Shikimate kinase, here a sequence from the Terrabacteria group, phosphorylates shikimate on the route to the aromatic amino acids. The site in question is a mostly helical surface, edged by loops and strands, that mixes hydrophobic and charged side chains.

Target sequence: MSVLNSTILSKAIILVTGMSGTGKSSVLAELARRGHQTIDTDYDGWSELLEDLGQVWREDRIDALINEHNLGALFISGTVSNQWKFYPRFNAIVLLSAPLEVILERVATRKTNDYGKTTEQREEIINYFKTVEPLLRSGATFEIDTRKPIEQVATELELIITHPGIETI

Starting minibinder, 71 residues: MNLDTAEEILAAIRRLREEMSELGLEPADDFYDAAEELLEEEGGDPETLAFVKRGLVHAIFAFEYALRREQ

Predicted starting complex, target first:
Amino acid sequence: MSVLNSTILSKAIILVTGMSGTGKSSVLAELARRGHQTIDTDYDGWSELLEDLGQVWREDRIDALINEHNLGALFISGTVSNQWKFYPRFNAIVLLSAPLEVILERVATRKTNDYGKTTEQREEIINYFKTVEPLLRSGATFEIDTRKPIEQVATELELIITHPGIETI
Amino acid sequence: MNLDTAEEILAAIRRLREEMSELGLEPADDFYDAAEELLEEEGGDPETLAFVKRGLVHAIFAFEYALRREQ
Repeated sequence: MSVLNSTILSKAIILVTGMSGTGKSSVLAELARRGHQTIDTDYDGWSELLEDLGQVWREDRIDALINEHNLGALFISGTVSNQWKFYPRFNAIVLLSAPLEVILERVATRKTNDYGKTTEQREEIINYFKTVEPLLRSGATFEIDTRKPIEQVATELELIITHPGIETI
Repeated sequence: MNLDTAEEILAAIRRLREEMSELGLEPADDFYDAAEELLEEEGGDPETLAFVKRGLVHAIFAFEYALRREQ
């Protein structure tokens, strides 16, 4: 018999990572609607752009966030170059993925964002998919294909926090 | 180390892949193959260099994580 422990959980810290167009923000919004603690590191000053390193987390802020979390699940979303330094601090590292053609269609059909409309931008997306995503996959403890309803993806993430192998890596 | 030219970035990519192999760590071969291909085909394009360099930074951090995990 399996039970979700919403009131007596020890703590669990879950990274939700993946390429643009895989649904990270939407999934985090659904988890927040369900009452989980969520931090989308694309916003609110968690990240900065450094010339030599690209997008990085502000390490002191991420360290403080992790140290201050003491009860229940915390879902952190992001895709930054220095995230690997924090992998030992996470109970799971979940890659959200979708086939390249799905990612390109999702980005191209957005009406509020022009990114992905030009040939150069599409090549950019393809290049990141070919280079960075394989690295993310090599470090992930779980992978979820997001070609299903966001509610189902969120439920799979909740099931991960009850997985017996989430103790040490 | 300077990572300003295609030659410098390619040398760094090859060194990292070799170091992982010598230590018995599993490199993400798809990254290394794609990075070398991009540099060979478009290494004169500054935007391509920036892509590959950012991928290399990810790979360096991933290597450091793999080392710690094996301890």

The binder meets the site with helices 2 and 3 and a loop. Each mutant is built on the best design so far, called the template, and compared with it. All structures and binding effects here are computed, so however plausible they look, none is a measurement.

Do p.Ala50Arg, p.Arg54Tyr and p.Ala62Leu improve binding to the target?

Result: Yes, predicted binding improves greatly, and this mutant becomes the template. All three sit in helix 3. Where Ala50 had no stable partner, Arg50 forms a salt bridge with target Glu124 and a hydrogen bond to target Tyr128. Position 54 trades its own hydrogen bond to Tyr128 for packing against target Gly54, Tyr128 and Val132. Leu62 keeps alanine's contact with target Trp84 and also reaches Leu135. Binder Phe51 and His58 gain hydrogen bonds too. Fuller hydrophobic packing and charge pairing probably help, though no single replacement can take the credit.

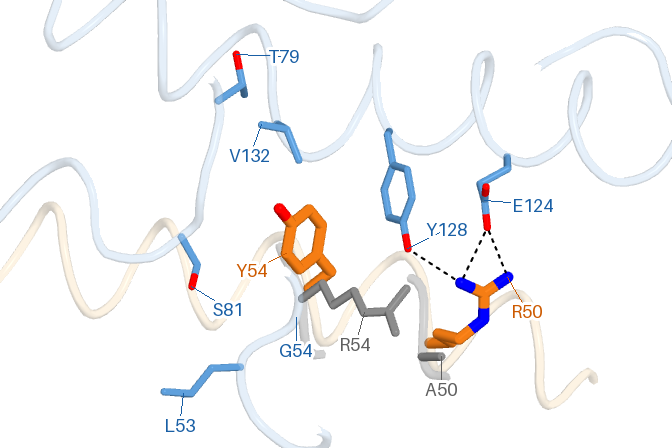
Replacements p.Arg54Tyr and p.Ala50Arg near target Glu124, Tyr128 and Val132, with old side chains gray, new ones orange and target residues blue. These views use one predicted model apiece and draw its polar contacts as dashes; a bond that most other predictions lack is treated as absent in the text.

Before we adopt p.Phe31Tyr, does it hurt binding?

Result: Yes, predicted binding suffers badly. Either ring at this helix 2 position rests on target Thr131 and Leu135, but in the mutant, binder Leu62 loses touch with Leu135. The only addition is a hydroxyl, which suggests that this spot has little tolerance for extra length or polarity.

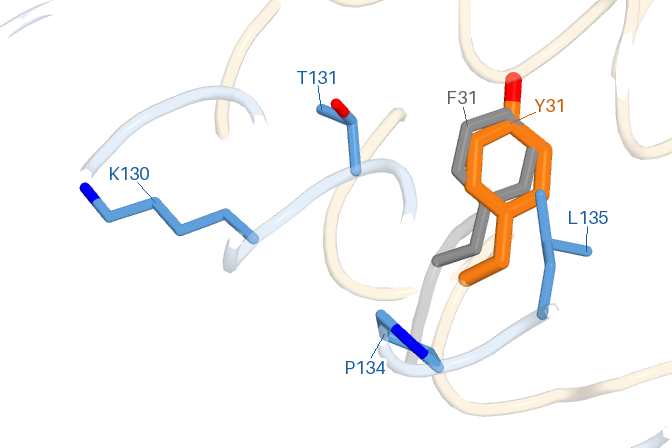
Replacement p.Phe31Tyr beside target Thr131 and Leu135.

Tighter or looser binding after p.Phe31Asn, p.Tyr54Phe and p.Phe61Tyr?

Result: Much looser, by prediction. The mutant cannot be placed reliably, so its contacts are unknown. It removes the ring at 31, strips the hydroxyl from 54 and adds one to Phe61, a helix 3 residue lying against target Ser81, Asn82, Trp84 and Lys85. Given the previous mutant, position 31 is a reasonable suspect.

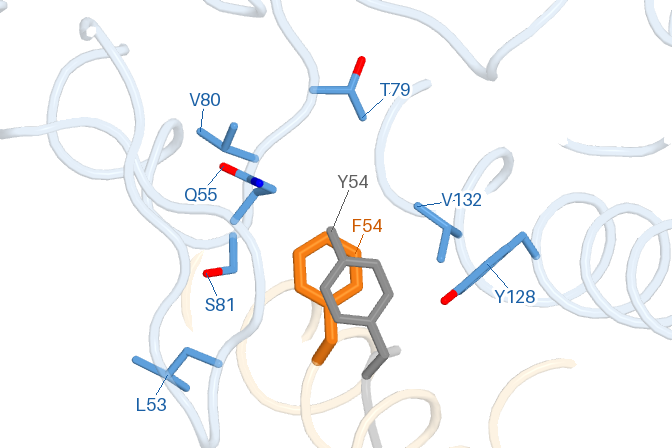
Replacement p.Tyr54Phe near target Leu53, Tyr128 and Val132.

Is the combination of p.Arg50His, p.Phe61Asn and p.Tyr65Phe an upgrade?

Result: No, a large predicted downgrade. No trustworthy bound arrangement emerges. Histidine, shorter and mostly uncharged, is unlikely to keep Arg50's salt bridge, and asparagine offers less packing surface than Phe61. Tyr65, which lies on target Trp84, Tyr87 and Pro88 in the template, loses its hydroxyl. These effects cannot be separated.

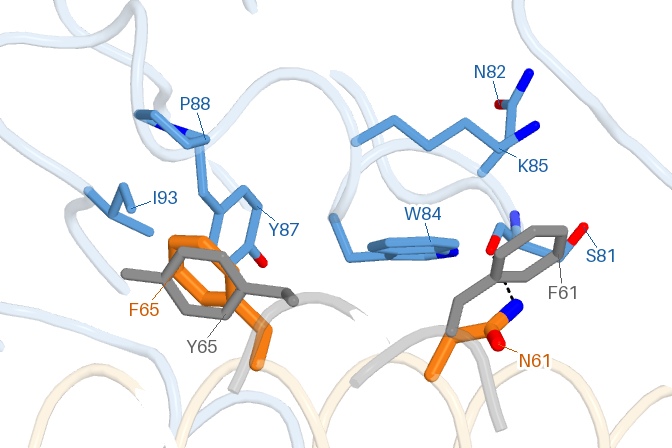
Replacements p.Phe61Asn and p.Tyr65Phe with target Trp84, Tyr87 and Pro88.

How would p.Phe51Val change the binder's engagement with the target?

Result: It strengthens modelled engagement, and Val51 joins the template. Valine in helix 3 still touches target Asn127 and Tyr128, but gives up the contact with Glu124 and a backbone hydrogen bond to Thr131. Meanwhile, binder Leu38 reaches target Asn127, and binder Val57 reaches target Ser81. The smaller side chain may let both helices settle more comfortably.

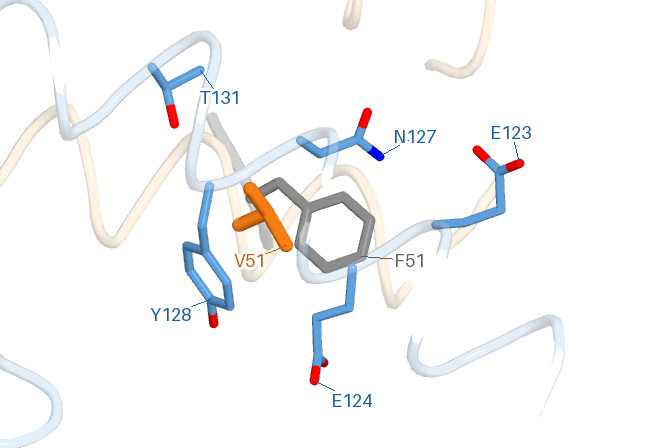
Replacement p.Phe51Val among target Glu124, Asn127, Tyr128 and Thr131.

True or false: p.Ala28Asp, p.Arg50Ala and p.Gly55Ala would cost the binder some of its binding.

Result: False; predicted binding is about the same, and the template stays. Loop residue 28 shifts from target Leu135 to Pro134. Position 55 in helix 3, which only grazed target Val132 and Leu135, now sits against Thr131. Ala50 loses both the salt bridge and the hydrogen bond, so either those are dispensable or the other replacements compensate.

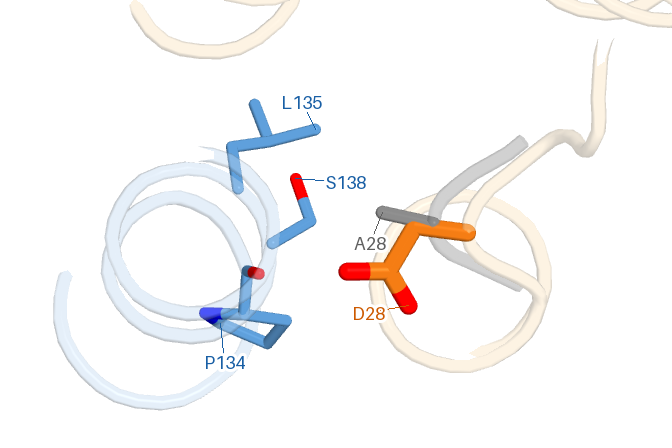
Replacement p.Ala28Asp near target Pro134 and Leu135.

Do p.Ala34Val, p.Arg50Gln and p.Leu62Met improve binding?

Result: No, they make computed binding much worse. Val34 in helix 2 still meets target Lys130, and Met62 still meets target Trp84 and Leu135. Gln50 loses arginine's polar bonds and merely brushes target Tyr128. Since the previous mutant tolerates losing those bonds, the contacts alone don't explain the drop.

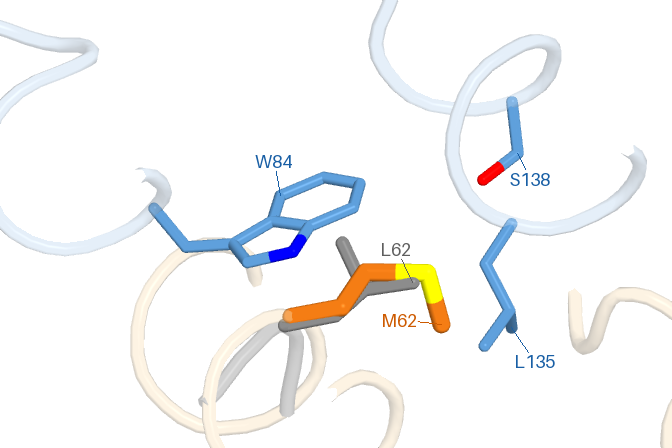
Replacement p.Leu62Met with target Trp84, Leu135 and Ser138.

Before we commit to p.Leu38Gly, p.His58Gln and p.Phe61Met, do they hurt binding?

Result: Yes, binding is expected to suffer severely. The mutant finds no convincing position on the target. In the template, His58 of helix 3 nestles against target Val80, Ser81 and Val132 and hydrogen-bonds to Trp84, a fit that flexible glutamine may not reproduce. Gly38 also removes the side chain touching target Asn127 and could destabilize helix 2, while Met61 takes away another ring.

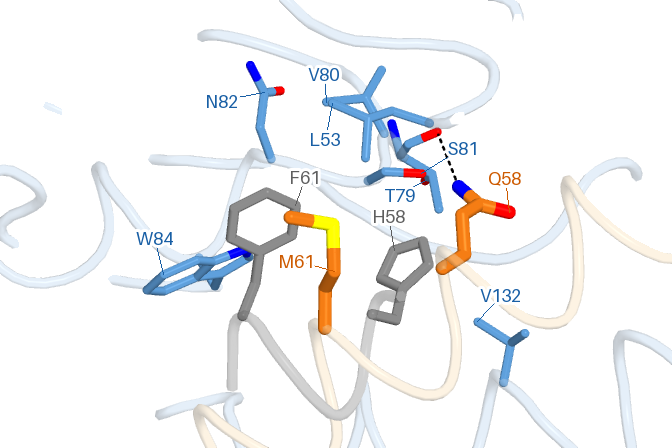
Replacements p.His58Gln and p.Phe61Met near target Val80, Ser81 and Trp84.

Tighter or looser after p.Ala34His, p.Val51Phe and p.Phe61Leu?

Result: Far looser in the prediction. His34 stays on target Lys130, and Phe51 regains target Glu124. Leu61 holds target Asn82 and Trp84 but lets go of Ser81 and Lys85. Binder Val57 and Leu62 lose target Ser81 and Leu135, respectively. Undoing the helpful valine probably contributes, although the other two may share the blame.

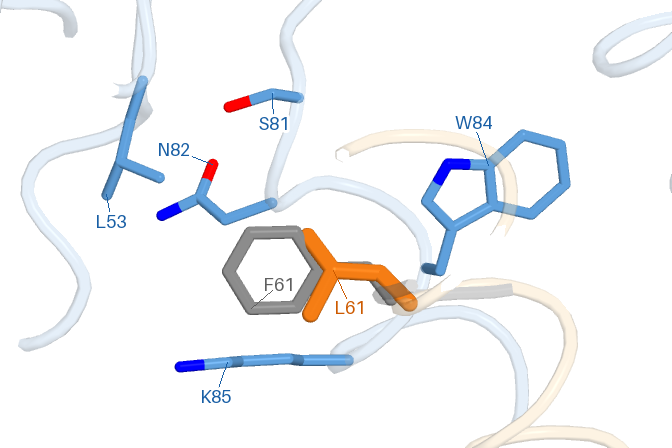
Replacement p.Phe61Leu beside target Ser81, Asn82, Trp84 and Lys85.

Are p.Val51Met, p.Gly55Ala and p.His58Phe an upgrade?

Result: No, a predicted downgrade. Met51 keeps valine's partners, and Ala55 makes only glancing contacts. Phe58 packs much as histidine does and adds target Thr79, but its hydrogen bond to target Trp84 now involves the backbone, as its ring has no polar atom. Binder Arg50 loses its bond to target Tyr128, and binder Tyr54 slips off target Val132. Added bulk may be disturbing the fit of helix 3.

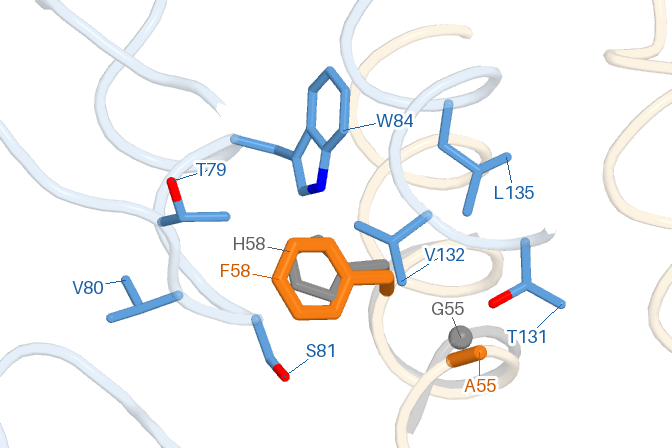
Replacements p.His58Phe and p.Gly55Ala with target Thr79, Trp84 and Val132.

How would p.Phe31Val, p.Gly55Pro and p.Tyr65Asn change engagement?

Result: They sharply weaken predicted engagement. There is no dependable complex to inspect. Two aromatic side chains leave the interface, and proline, which cannot donate a backbone hydrogen bond, lands inside helix 3. Any of these could be responsible.

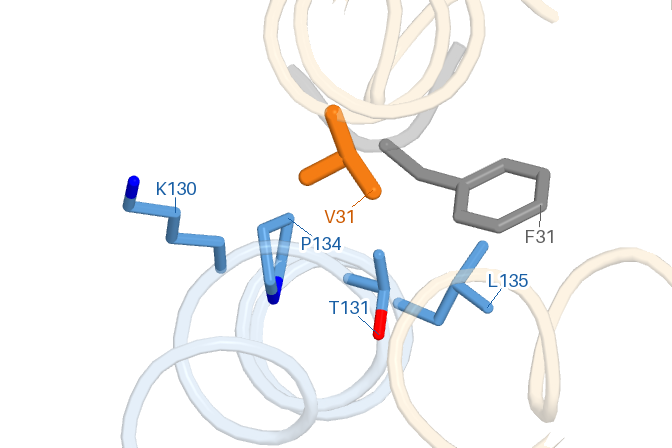
Replacement p.Phe31Val, overlaid on the template's pose, near target Thr131 and Leu135.

True or false: p.Asp30Val, p.Phe31His and p.Phe61Asn would cost some binding.

Result: True, much of the predicted binding is lost. The binder's placement is again uncertain. Valine replaces the helix 2 aspartate that rests on target Pro134, and two phenylalanines turn polar. Histidine at 31 plausibly suits target Leu135 less well, but this mutant doesn't isolate it.

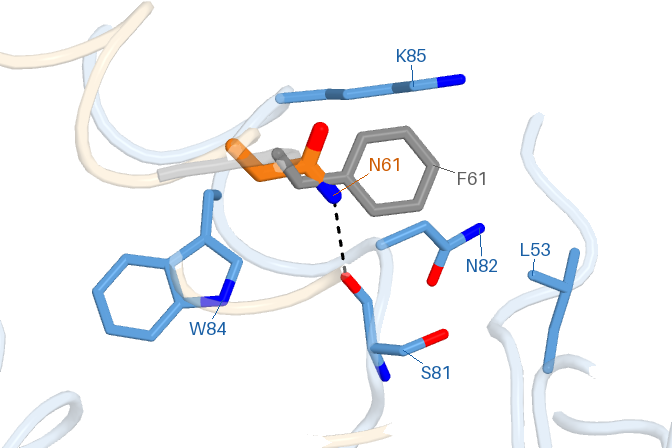
Replacement p.Phe61Asn near target Asn82, Trp84 and Lys85.

Do p.Glu47Arg, p.Phe61Gly and p.Ala66Lys improve binding?

Result: Yes, computed binding improves, and all three helix 3 replacements enter the template. Glu47 sat near the like-charged target Glu124, whereas Arg47 lies against target Glu120. Lys66 hydrogen-bonds to target Ser138, where alanine had no lasting contact. Gly61 gives up the ring's packing and only skims target Trp84.

Nearby, binder His58 gains packing and a backbone hydrogen bond with Trp84, and binder Tyr54 reaches target Leu53. Binder Tyr65 leaves Trp84, and Arg50 loses its bond to target Tyr128. Better charge matching and the new contacts may outweigh the losses, but whether glycine itself helps is unknown.

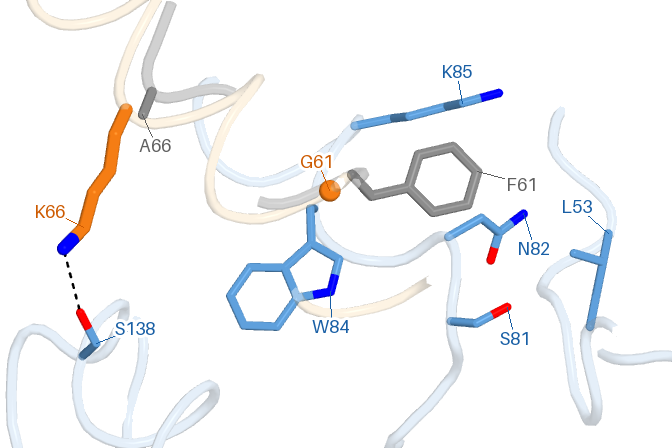
Replacements p.Phe61Gly and p.Ala66Lys with target Trp84, Lys85 and Ser138.

Before p.Glu42Tyr goes on an order sheet, does it hurt binding?

Result: No, it is predicted to be essentially neutral, and the template keeps Glu42. This helix 2 glutamate scarcely reaches target Asn127, and tyrosine finds no consistent partner. The position seems too peripheral for a ring to be useful.

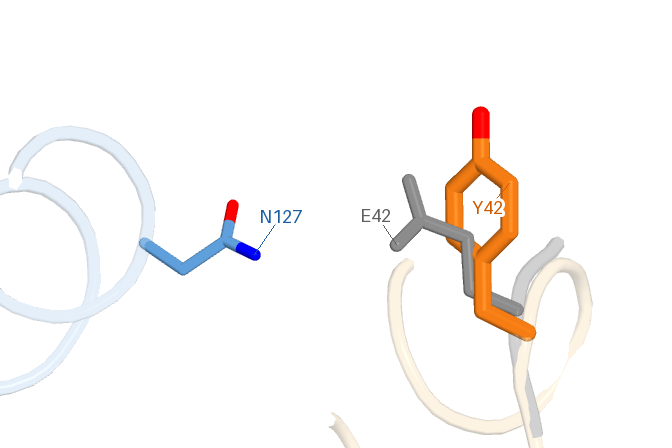
Replacement p.Glu42Tyr with target Asn127.

Tighter or looser after p.Glu26Asp, p.Ala28Leu and p.Phe31Asn?

Result: Much looser, as modelled. The loop contacts hardly change, with residue 26 still grazing target Ser138 and residue 28 still on target Leu135. Asn31 touches Leu135 too, and swaps packing on target Thr131 for a hydrogen bond to its backbone. Binder Ala34 and Tyr54 pick up target Thr131 and Ser81, respectively. A likely reading is that these gains cannot replace the hydrophobic ring.

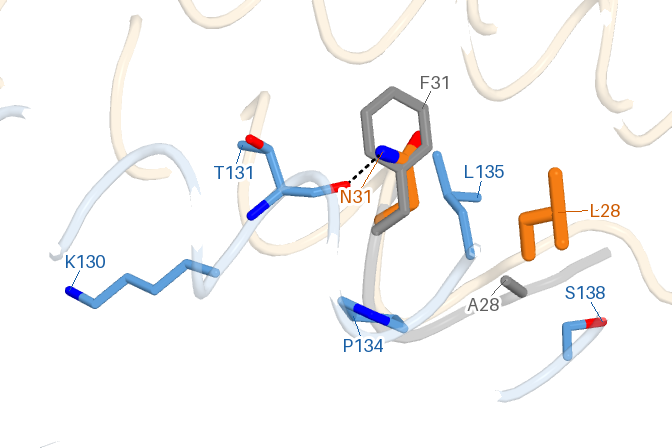
Replacements p.Phe31Asn and p.Ala28Leu near target Thr131, Pro134 and Leu135.

Is the set p.Asp30Gly, p.Phe31Leu and p.His58Thr an upgrade?

Result: No, a steep predicted downgrade. Without a credible bound structure, we can only infer why. Glycine removes the side chain on target Pro134, leucine lacks Phe31's flat face, and threonine is probably too short to span target Val80, Trp84 and Val132 as His58 does.

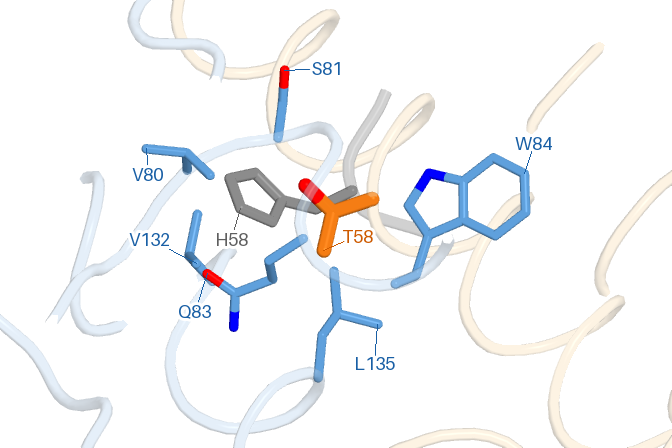
Replacement p.His58Thr among target Val80, Trp84 and Val132.

How would p.Phe31Trp, p.Ala59Val and p.Lys66Arg change engagement?

Result: They greatly weaken computed engagement. Trp31 retains target Thr131 and Leu135 and adds a hydrogen bond to the Thr131 backbone. Val59 in helix 3 stays on Leu135, Arg66 keeps the bond to target Ser138, and binder Tyr54 gains target Ser81. Nothing in these contacts explains the loss, though larger side chains may crowd Leu135.

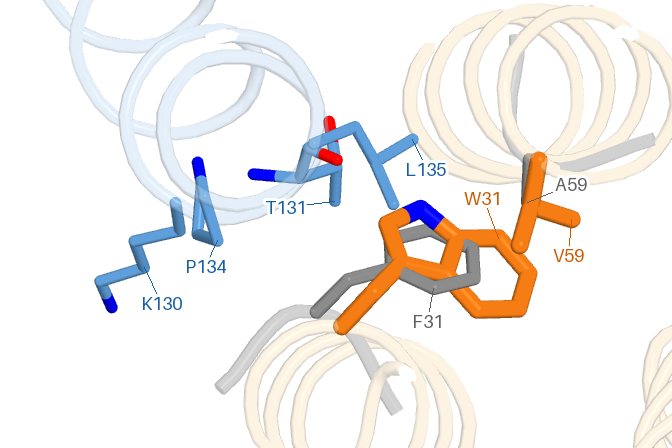
Replacements p.Phe31Trp and p.Ala59Val beside target Thr131 and Leu135.

True or false: p.Arg47Asn would cost the binder some of its binding.

Result: False; predicted binding is roughly retained, and the template keeps Arg47. Asparagine loses the contact with target Glu120 and finds no other. If position 47 contributes to the earlier gain, removing the negative charge probably matters more than adding arginine.

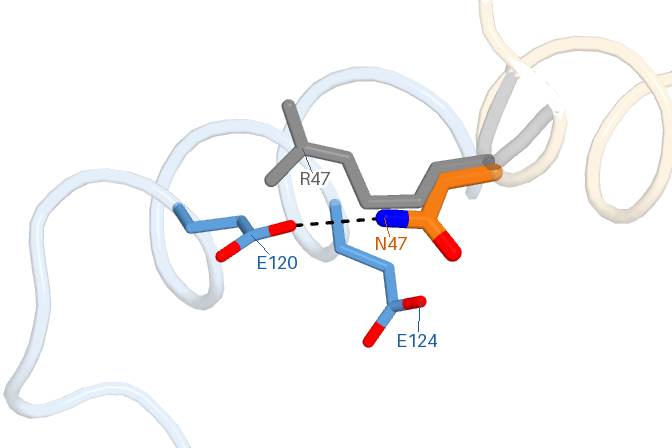
Replacement p.Arg47Asn near target Glu120 and Glu124.

The best design overall carries p.Glu47Arg, p.Ala50Arg, p.Phe51Val, p.Arg54Tyr, p.Phe61Gly, p.Ala62Leu and p.Ala66Lys. It is predicted to bind far better than the start, with a confidently modelled interface.

Final sequence: MNLDTAEEILAAIRRLREEMSELGLEPADDFYDAAEELLEEEGGDPRTLRVVKYGLVHAIGLFEYKLRREQ

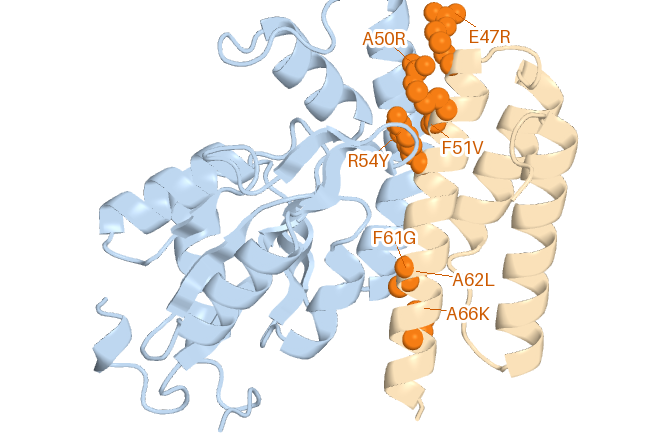
The whole final complex, with the target pale blue, the binder pale orange and side chains that differ from the start as orange spheres.

So what does this target want? On binder helix 2, the predictions favor phenylalanine at 31, against target Thr131 and Leu135. Tyrosine alone is very costly there, and every combination that changes this position fares far worse.

On helix 3, they favor compact valine at 51, tyrosine at 54 against target Tyr128, and histidine at 58 for both packing and hydrogen bonding at target Trp84. Hydrophobic Leu62 spans target Trp84 and Leu135, while aromatic Tyr65 covers target Tyr87 and Pro88. Of these, only Val51 is tested alone. Position 61 can do without its ring, at least alongside Arg47 and Lys66.

At the edges, the favored design has a neutral or positive residue at 47, Arg50 paired with target Glu124 and Lys66 reaching target Ser138, though the salt bridge may be dispensable. The predictions argue against replacing Phe31 or His58 and against bulk at 51. More tentatively, they discourage proline within helix 3, crowding around target Leu135 and negative charge facing target Glu124.